The binder covers a β-sheet face of a Clostridium DUF4362 domain-containing protein, together with the loop at that protein's N-terminus. The surface mixes hydrophobic patches with charged side chains, and a 94-residue minibinder meets it mainly with its own strands.

Target sequence: MKFISKLFKREKPDSIIESTGLIDDKLPVCTFFDNVLLEKPSKLKVVTYSIEGIPGTRNIIYDGNYIKYIFDRFENNKSTHKEYIVNRYVKTKRGEFIHYDLYQDNKFIISMLGYRN

Starting binder sequence: EEITVPLDKENLLEVVEDFVEEDDPYADYYAEVEVDGEEYTIDVDVYKDGDNVFVFISVEEGFDLLYRKGVVIKKKDVGKLLEKLGIDDIKVER

This is the structural model for those sequences.
Amino acid sequence: MKFISKLFKREKPDSIIESTGLIDDKLPVCTFFDNVLLEKPSKLKVVTYSIEGIPGTRNIIYDGNYIKYIFDRFENNKSTHKEYIVNRYVKTKRGEFIHYDLYQDNKFIISMLGYRN
Amino acid sequence: EEITVPLDKENLLEVVEDFVEEDDPYADYYAEVEVDGEEYTIDVDVYKDGDNVFVFISVEEGFDLLYRKGVVIKKKDVGKLLEKLGIDDIKVER
Repeated sequence: MKFISKLFKREKPDSIIESTGLIDDKLPVCTFFDNVLLEKPSKLKVVTYSIEGIPGTRNIIYDGNYIKYIFDRFENNKSTHKEYIVNRYVKTKRGEFIHYDLYQDNKFIISMLGYRN
Repeated sequence: EEITVPLDKENLLEVVEDFVEEDDPYADYYAEVEVDGEEYTIDVDVYKDGDNVFVFISVEEGFDLLYRKGVVIKKKDVGKLLEKLGIDDIKVER
């Protein structure tokens, strides 16, 4: 008989939620970027809802060398997948919000809203 | 090199169908699978909004994302999820 692993529900989802520019839990974001400074591999998953309520995901993965920013969303009922490679970030405060601007060398790649300070 | 990561497709359908019946707008499922001495994690993220169910499937090895696929399907059509996904086995390149 073929042995196949079953799916288990995570009691605590491994993602944070972002809607209307606001995340629901800053601790995973802070932990992720602290791990980057410590050169410790780490993952961060963010679920972002469009104005229309359509979910997209950002999988941000630090492997110890660079950050891979993976953006999956739906456009016109079709899924789209984009990957970005970045090797540095700039943490900035704009008003009450902390932002992380992601770069590959001197090239700006994408800005991620972190959290309200 | 192409590796086949086994997925219990009937179990996948069952958990998504159960999710559709629940009130939560989001759930996260996982399976840990060993293939030839290497460990992989299958993640299944499910979301619903209105009449739509969104399903993302991914496969990871440590901090390497090896596979990702997303589909959207109407709640009334969730029984056809496996046809919509179009996967028999999850094949990843290493």

All structures here are models, and every gain, loss or tie in binding is computed rather than measured. Each variant is built on the template, the best design so far, and compared with it. Mutations always refer to the binder.

The first variant is D8N/Y26V. Binder D8 packs against target I4 and forms a salt bridge with target K6, while binder Y26 rests on target P13 and hydrogen-bonds to target S15. Predicted binding is essentially unchanged, and the template stays. The asparagine trades the salt bridge for a hydrogen bond to the backbone of target I4, and the valine only grazes the target. Neither the charge nor the ring appears essential.

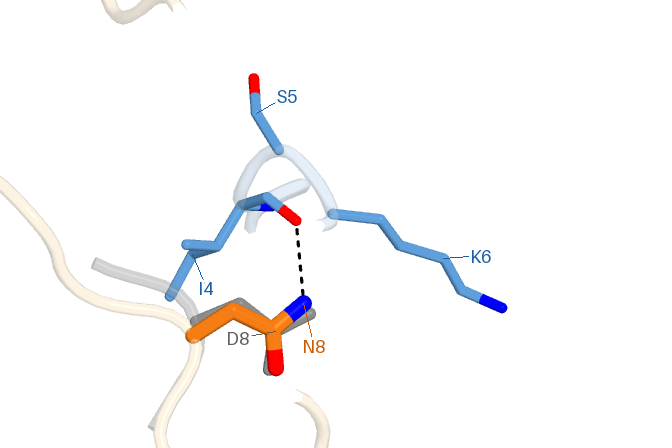
D8N beside target I4, S5 and K6, with the old side chain gray, the new one orange and target residues blue. Here and below, any dashes link polar atoms that lie close in one sampled model; the text goes by what most predictions agree on, which may be fewer bonds.

Y26N/A27T/D45P replaces the same tyrosine, an alanine that brushes target K9, and an aspartate that pairs with target K45 but lies near the like-charged target D14. The variant ties with the template in silico and is not kept. Positions 26 and 45 lose nearly all contact, but the threonine packs on target K9 and binder D43 picks up the salt bridge to target K45, which may compensate.

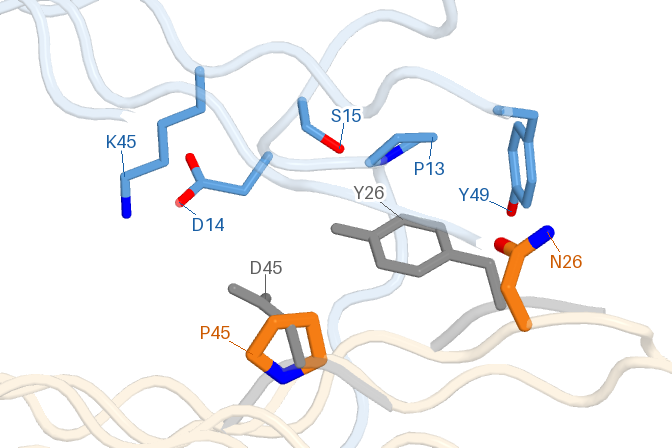
Y26N and D45P with target P13, D14, S15, K45 and Y49.

L7F/D8A/D24W alters the binder's loops, where L7 lightly contacts target I4, D8 engages target I4 and K6, and D24 just reaches target K9. Predicted binding is reduced. The complex cannot be modelled reliably, so the cause is uncertain; the added bulky rings and the shortened side chain at 8 are all candidates.

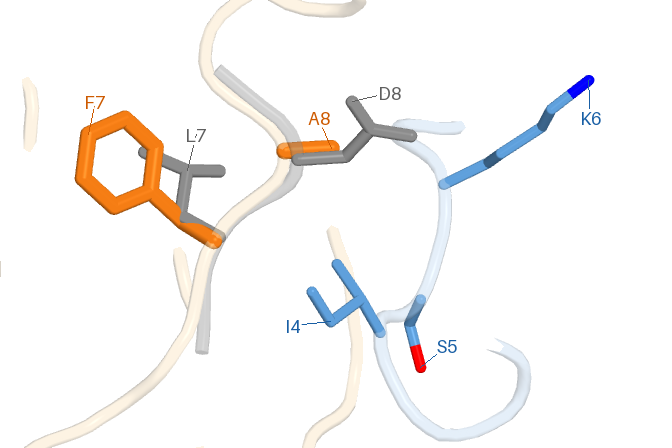
D8A and L7F near target I4, S5 and K6.

D28K/R68A/V72Y touches both ends of the site. Binder D28 pairs backbones with target R10, forms a salt bridge with it and hydrogen-bonds to the backbone of target D14. Binder R68 hydrogen-bonds to target T57, lies against target H81 and pairs with target D72, while binder V72 packs on target F74 and N77. The variant underperforms badly in silico, with no trustworthy binding pose. Putting a positive charge beside target R10 and deleting the partner of target D72 could each be responsible.

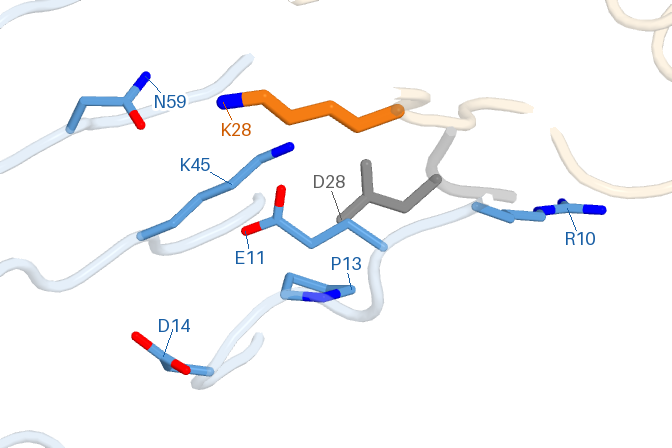
D28K among target R10, E11, P13, D14 and K45.

In D43R/F54W, the binder's original aspartate forms a salt bridge with target R10 near target D14, and its phenylalanine sits on target I54, P55 and F74. These mutations are expected to hurt greatly, and the binder's placement becomes uncertain. Arginine may repel target R10, or tryptophan may be too large for the hydrophobic patch.

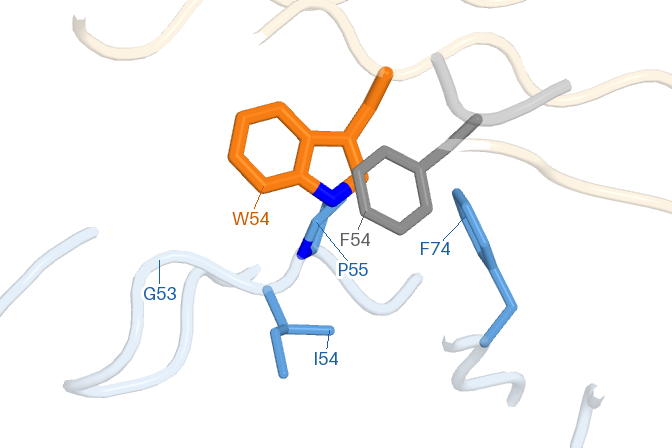
F54W with target G53, I54, P55 and F74.

D28K/Y29V/Y47D combines the charge reversal beside target R10 with the replacement of two tyrosines. Binder Y29 lies along target L7, F8 and K9, and binder Y47 covers target V47 and P55. Predicted binding falls sharply, again without a dependable model. Besides the lysine, plausible causes are the lost aromatic packing and a carboxylate placed against nonpolar residues.

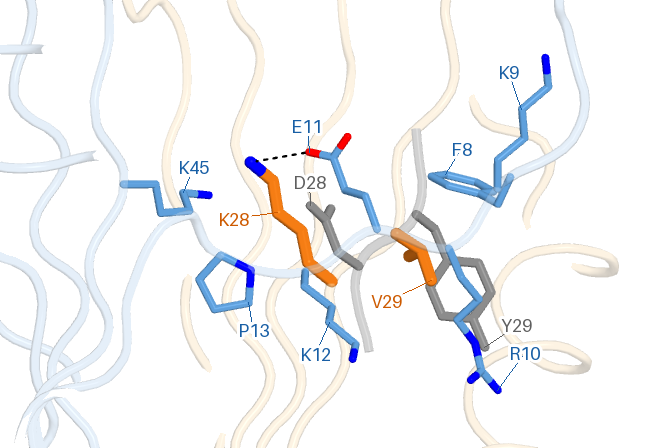
D28K and Y29V along target F8 through P13, with target K45.

D8E/V33Y/F54Y changes the aspartate at target I4 and K6, a valine that skims target S5, and the ring on target I54, P55 and F74. The computed outcome is a tie, leaving the template in place. The glutamate keeps the packing without the salt bridge, and the tyrosine at 33 hardly reaches the target. Binder Y54 reproduces the phenylalanine's contacts, so this patch seems to have room for a hydroxyl.

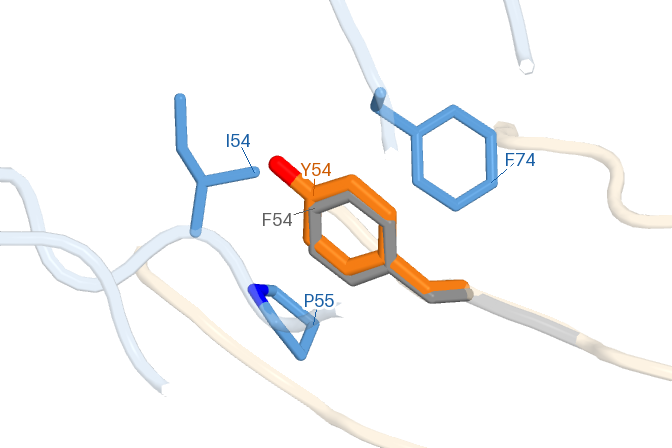
F54Y against target I54, P55 and F74.

D28E/G70I lengthens the acid beside target R10 and D14 and replaces a glycine whose backbone hydrogen-bonds to target S79. Predicted binding is improved, and this variant becomes the template. Binder E28 keeps the backbone pairing with target R10 but gives up that salt bridge, reaching instead to pack on target P13 and hydrogen-bond to target S15 and the backbone of D14 and S15. Binder I70 packs on target F74. The longer side chain at 28 probably suits the target loop better, although the isoleucine may also contribute.

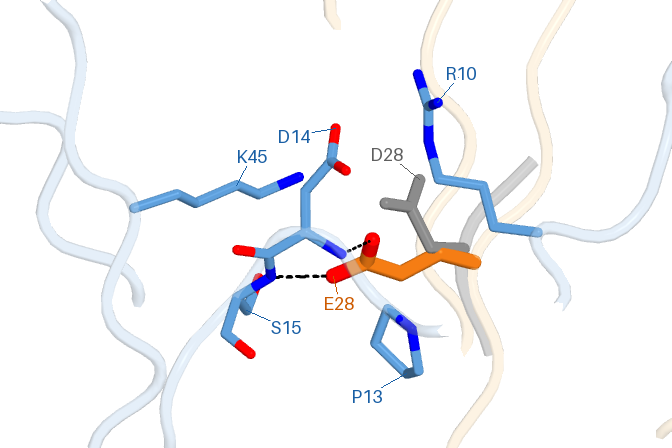
D28E with target R10, P13, D14, S15 and K45.

In D49V/F63Y/L65M, binder D49 starts against target G53, binder F63 against target P41, S42 and K43, and binder L65 against target N59 and I70. The variant outperforms the template in silico and replaces it. The tyrosine also reaches target I61 and D63, the methionine keeps the leucine's partners, and the valine only grazes target G53 and P55. Broader packing at 63 or the removal of a charge from a nonpolar neighborhood at 49 might explain the gain, but this variant cannot separate them.

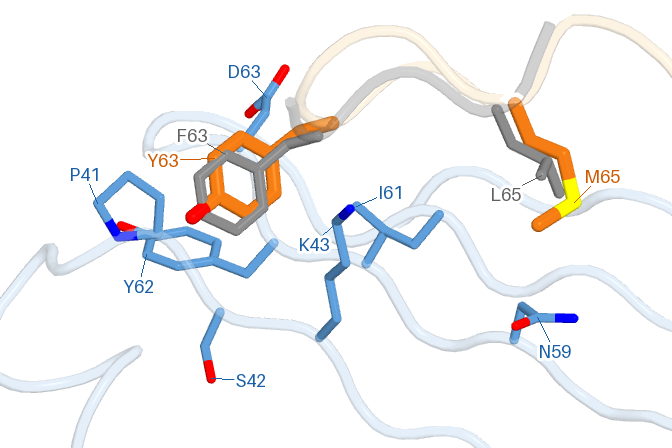
F63Y and L65M with target P41, S42, K43, N59, I61 and D63.

P6G/E32Q involves a proline in faint contact with target F3 and I4, and a glutamate with a backbone hydrogen bond to target S5. No real change in binding is predicted, and neither mutation is retained. The glycine just brushes target S5 and the glutamine has no stable partner, suggesting that this edge of the interface contributes little.

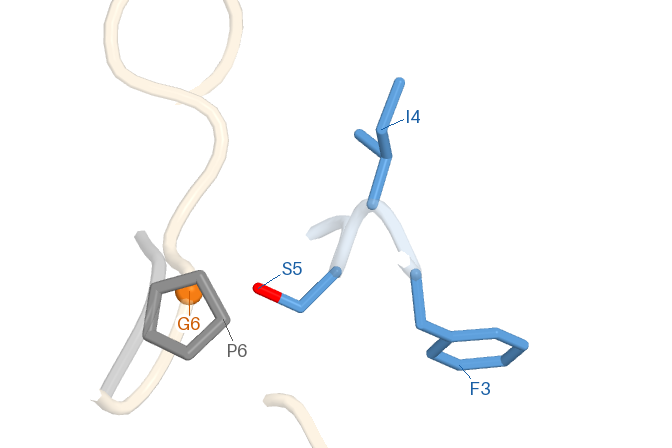
P6G near target F3, I4 and S5.

N11E/E28K changes both sides of the contact with the target's N-terminal loop. Binder N11 packs on target K6 and hydrogen-bonds to the backbone of target L7. Binder E28 holds target R10 and P13 through S15, and in this template also pairs with target K45. Predicted binding is greatly reduced. The pose shifts: the glutamate at 11 contacts target L7 and F8, while the lysine pairs backbones with target E11 instead of R10 and forms a salt bridge with target D14. Binder L12 loses its packing on target L7. The loop appears to slip out of register, at a cost the new salt bridges do not repay.

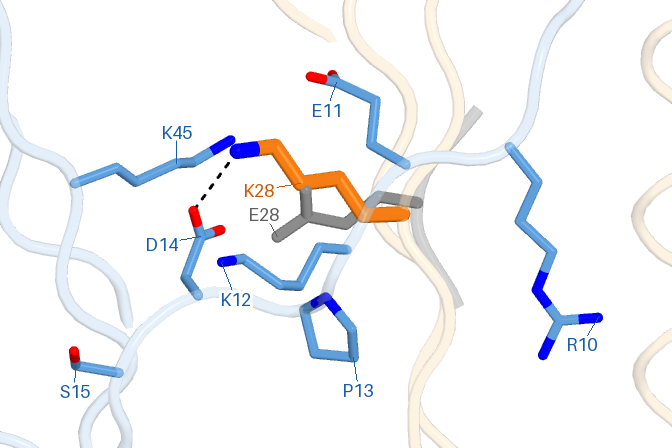
E28K beside target R10 through S15 and K45.

Y26I/E28K/Y63F pairs that charge reversal with changes to binder Y26, which contacts target P13, S15 and V47, and binder Y63, which spans target P41 through K43, I61 and D63. The variant falls far behind in silico and yields no credible pose. Since smaller residues at 26 are tolerated in earlier variants, the lysine is the leading suspect, perhaps because it sits between target R10 and K45.

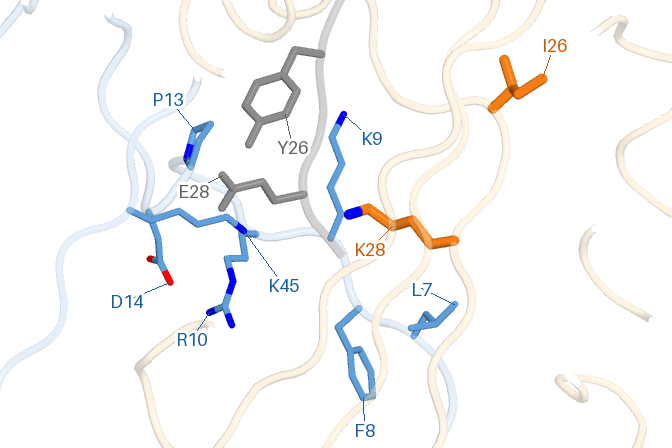
E28K and Y26I laid onto the template's pose, with target L7 through R10, P13, D14 and K45.

V72K alone replaces a valine that packs on target F74. It is predicted to be neutral and is not carried forward. The lysine still packs on that ring, presumably through its aliphatic stem, and adds a hydrogen bond to target N77.

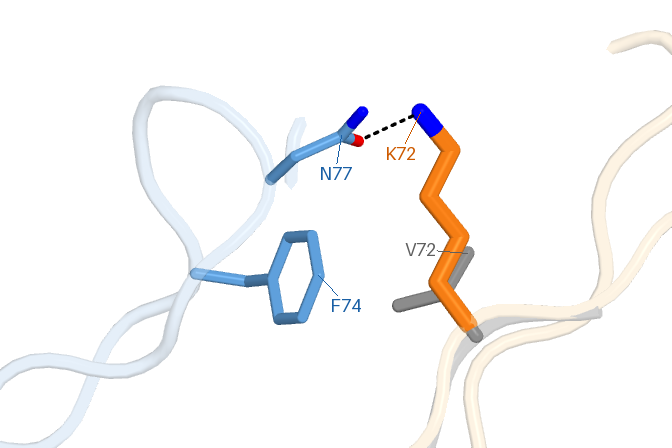
V72K with target F74 and N77.

A31P/R68Q/I70L alters binder A31, which lies against target S5 and L7; binder R68, which engages target D72 and H81; and binder I70, which in this template rests on target S79. A large loss of binding is predicted. In a shifted pose, the proline scarcely meets target S5 and binder L12 comes off target L7. The glutamine hydrogen-bonds to target T57, N59 and D72 but cannot form a salt bridge, and the leucine packs on target D72 and R73. Proline may distort the strand that holds the target loop, and the lost charge at 68 may add to the damage.

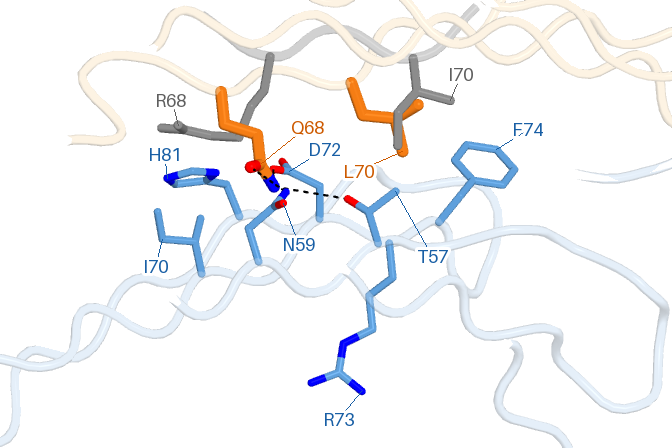
R68Q and I70L with target T57, N59, I70, D72, R73, F74 and H81.

Y26V/R68A shortens the tyrosine at target P13, S15 and V47 and the arginine at target D72 and H81. Predicted binding is much weaker, and no pose is modelled with confidence. Y26V is tolerated alongside D8N in the starting design, so the loss of the arginine's salt bridge and packing is the likelier cause.

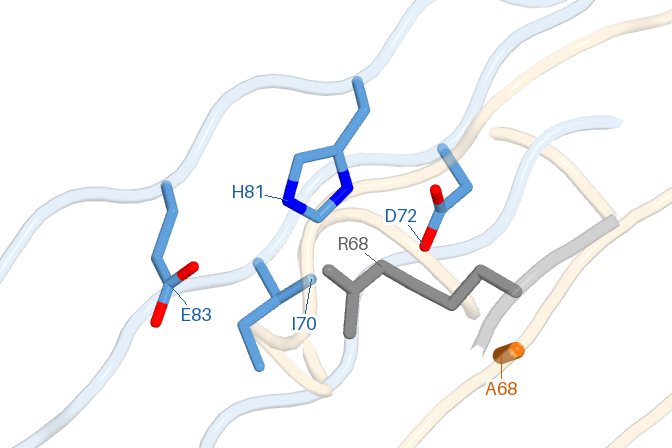
R68A laid onto the template's pose, with target I70, D72, H81 and E83.

E28Q/I70T removes the charge that pairs with target K45 and makes the side chain on target S79 polar. The variant performs about as well as the template in silico and is set aside. The glutamine keeps the backbone pairing with target R10 and hydrogen-bonds to target D14 and S15. The threonine packs on target D72 and F74 and hydrogen-bonds to target S79. Reach and hydrogen bonding at 28 thus seem to matter more than negative charge.

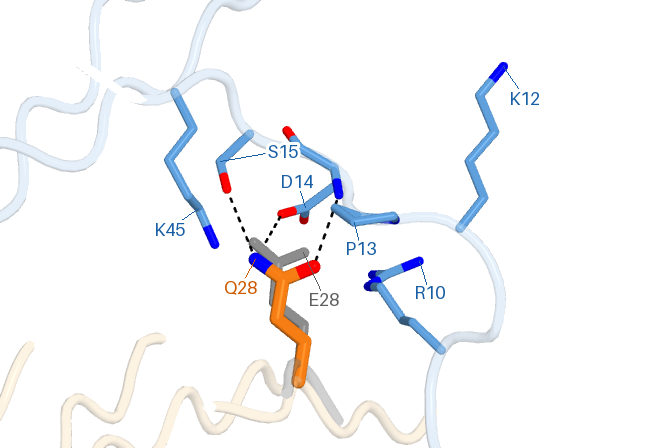
E28Q with target R10, K12, P13, D14, S15 and K45.

I70S, on its own, shrinks the side chain that rests on target S79. Predicted binding holds steady, and the template keeps its isoleucine. The serine contacts target F74, and binder F56 shifts toward target D72 and F74. This tolerance suggests that the gain from D28E/G70I comes mostly from the glutamate, though glycine itself is not retested.

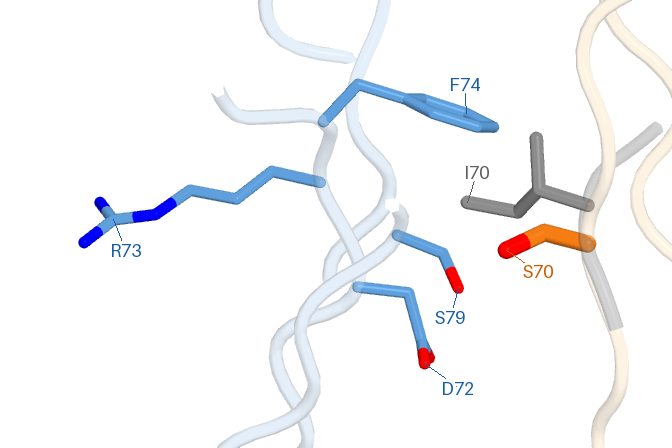
I70S near target D72, R73, F74 and S79.

Y63F takes the hydroxyl off the ring that spans target P41 through K43, I61 and D63. The mutation is expected neither to help nor to hurt, so the tyrosine stays. Only the contact with target D63 is lost. The ring evidently does most of the work, which points to D49V or L65M as the source of their variant's gain.

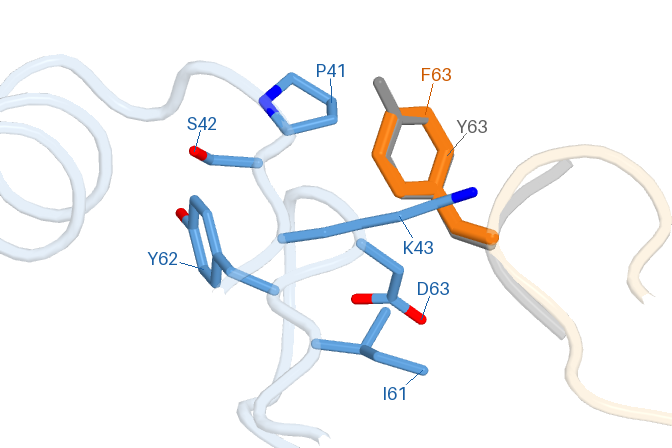
Y63F with target P41, S42, K43, I61, Y62 and D63.

Y47F takes the hydroxyl off the ring that covers target V47, Y49 and P55. Predicted binding is improved, and the mutation joins the template. The phenylalanine keeps the same partners, binder V49 settles onto target P55, and binder F56 moves from target P55 toward D72. The contacts do not fully explain the gain, but a hydroxyl may be costly to bury in this largely nonpolar patch.

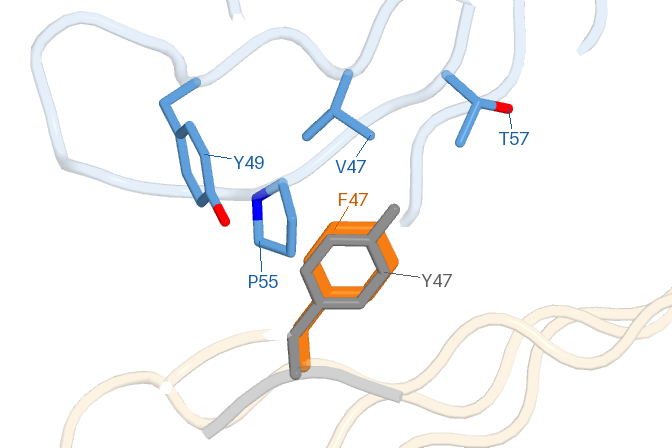
Y47F with target V47, Y49, P55 and T57.

The best design overall carries D28E/Y47F/D49V/F63Y/L65M/G70I. Its interface is modelled with confidence, and it far outperforms the starting design in silico.

Final binder sequence: EEITVPLDKENLLEVVEDFVEEDDPYAEYYAEVEVDGEEYTIDVDVFKVGDNVFVFISVEEGYDMLYRKIVVIKKKDVGKLLEKLGIDDIKVER

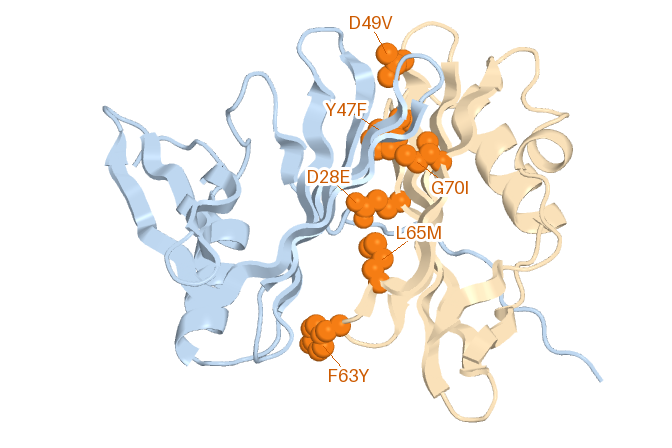
The whole final complex, with the target pale blue, the binder pale orange and the side chains that differ from the start as orange spheres.

The predictions favor a binder that holds both the target's N-terminal loop and its sheet. On the loop, binder positions 28 and 30 pair backbones with target R10 and F8, while binder L12, Y29, A31 and V44 surround target L7. Position 28 does best with a long hydrogen-bonding side chain, glutamate or glutamine, that reaches target D14 and S15.

On the sheet, the models favor phenylalanine at binder position 47 over target V47 and P55, phenylalanine or tyrosine at 54 and 63, and arginine at 68 opposite target D72. Valine at 49 and methionine at 65 are favored as a pair, and acids at binder 43 and 60 complement target R10 and K43. Binder positions 26, 70 and 72 accept varied side chains.

The clearest things to avoid are lysine at 28 and loss of the arginine at 68, which accompany large predicted losses every time, though always alongside other mutations. Proline at 31, arginine at 43, aspartate at 47 and tryptophan at 54 are also suspect, each on the evidence of one combined variant.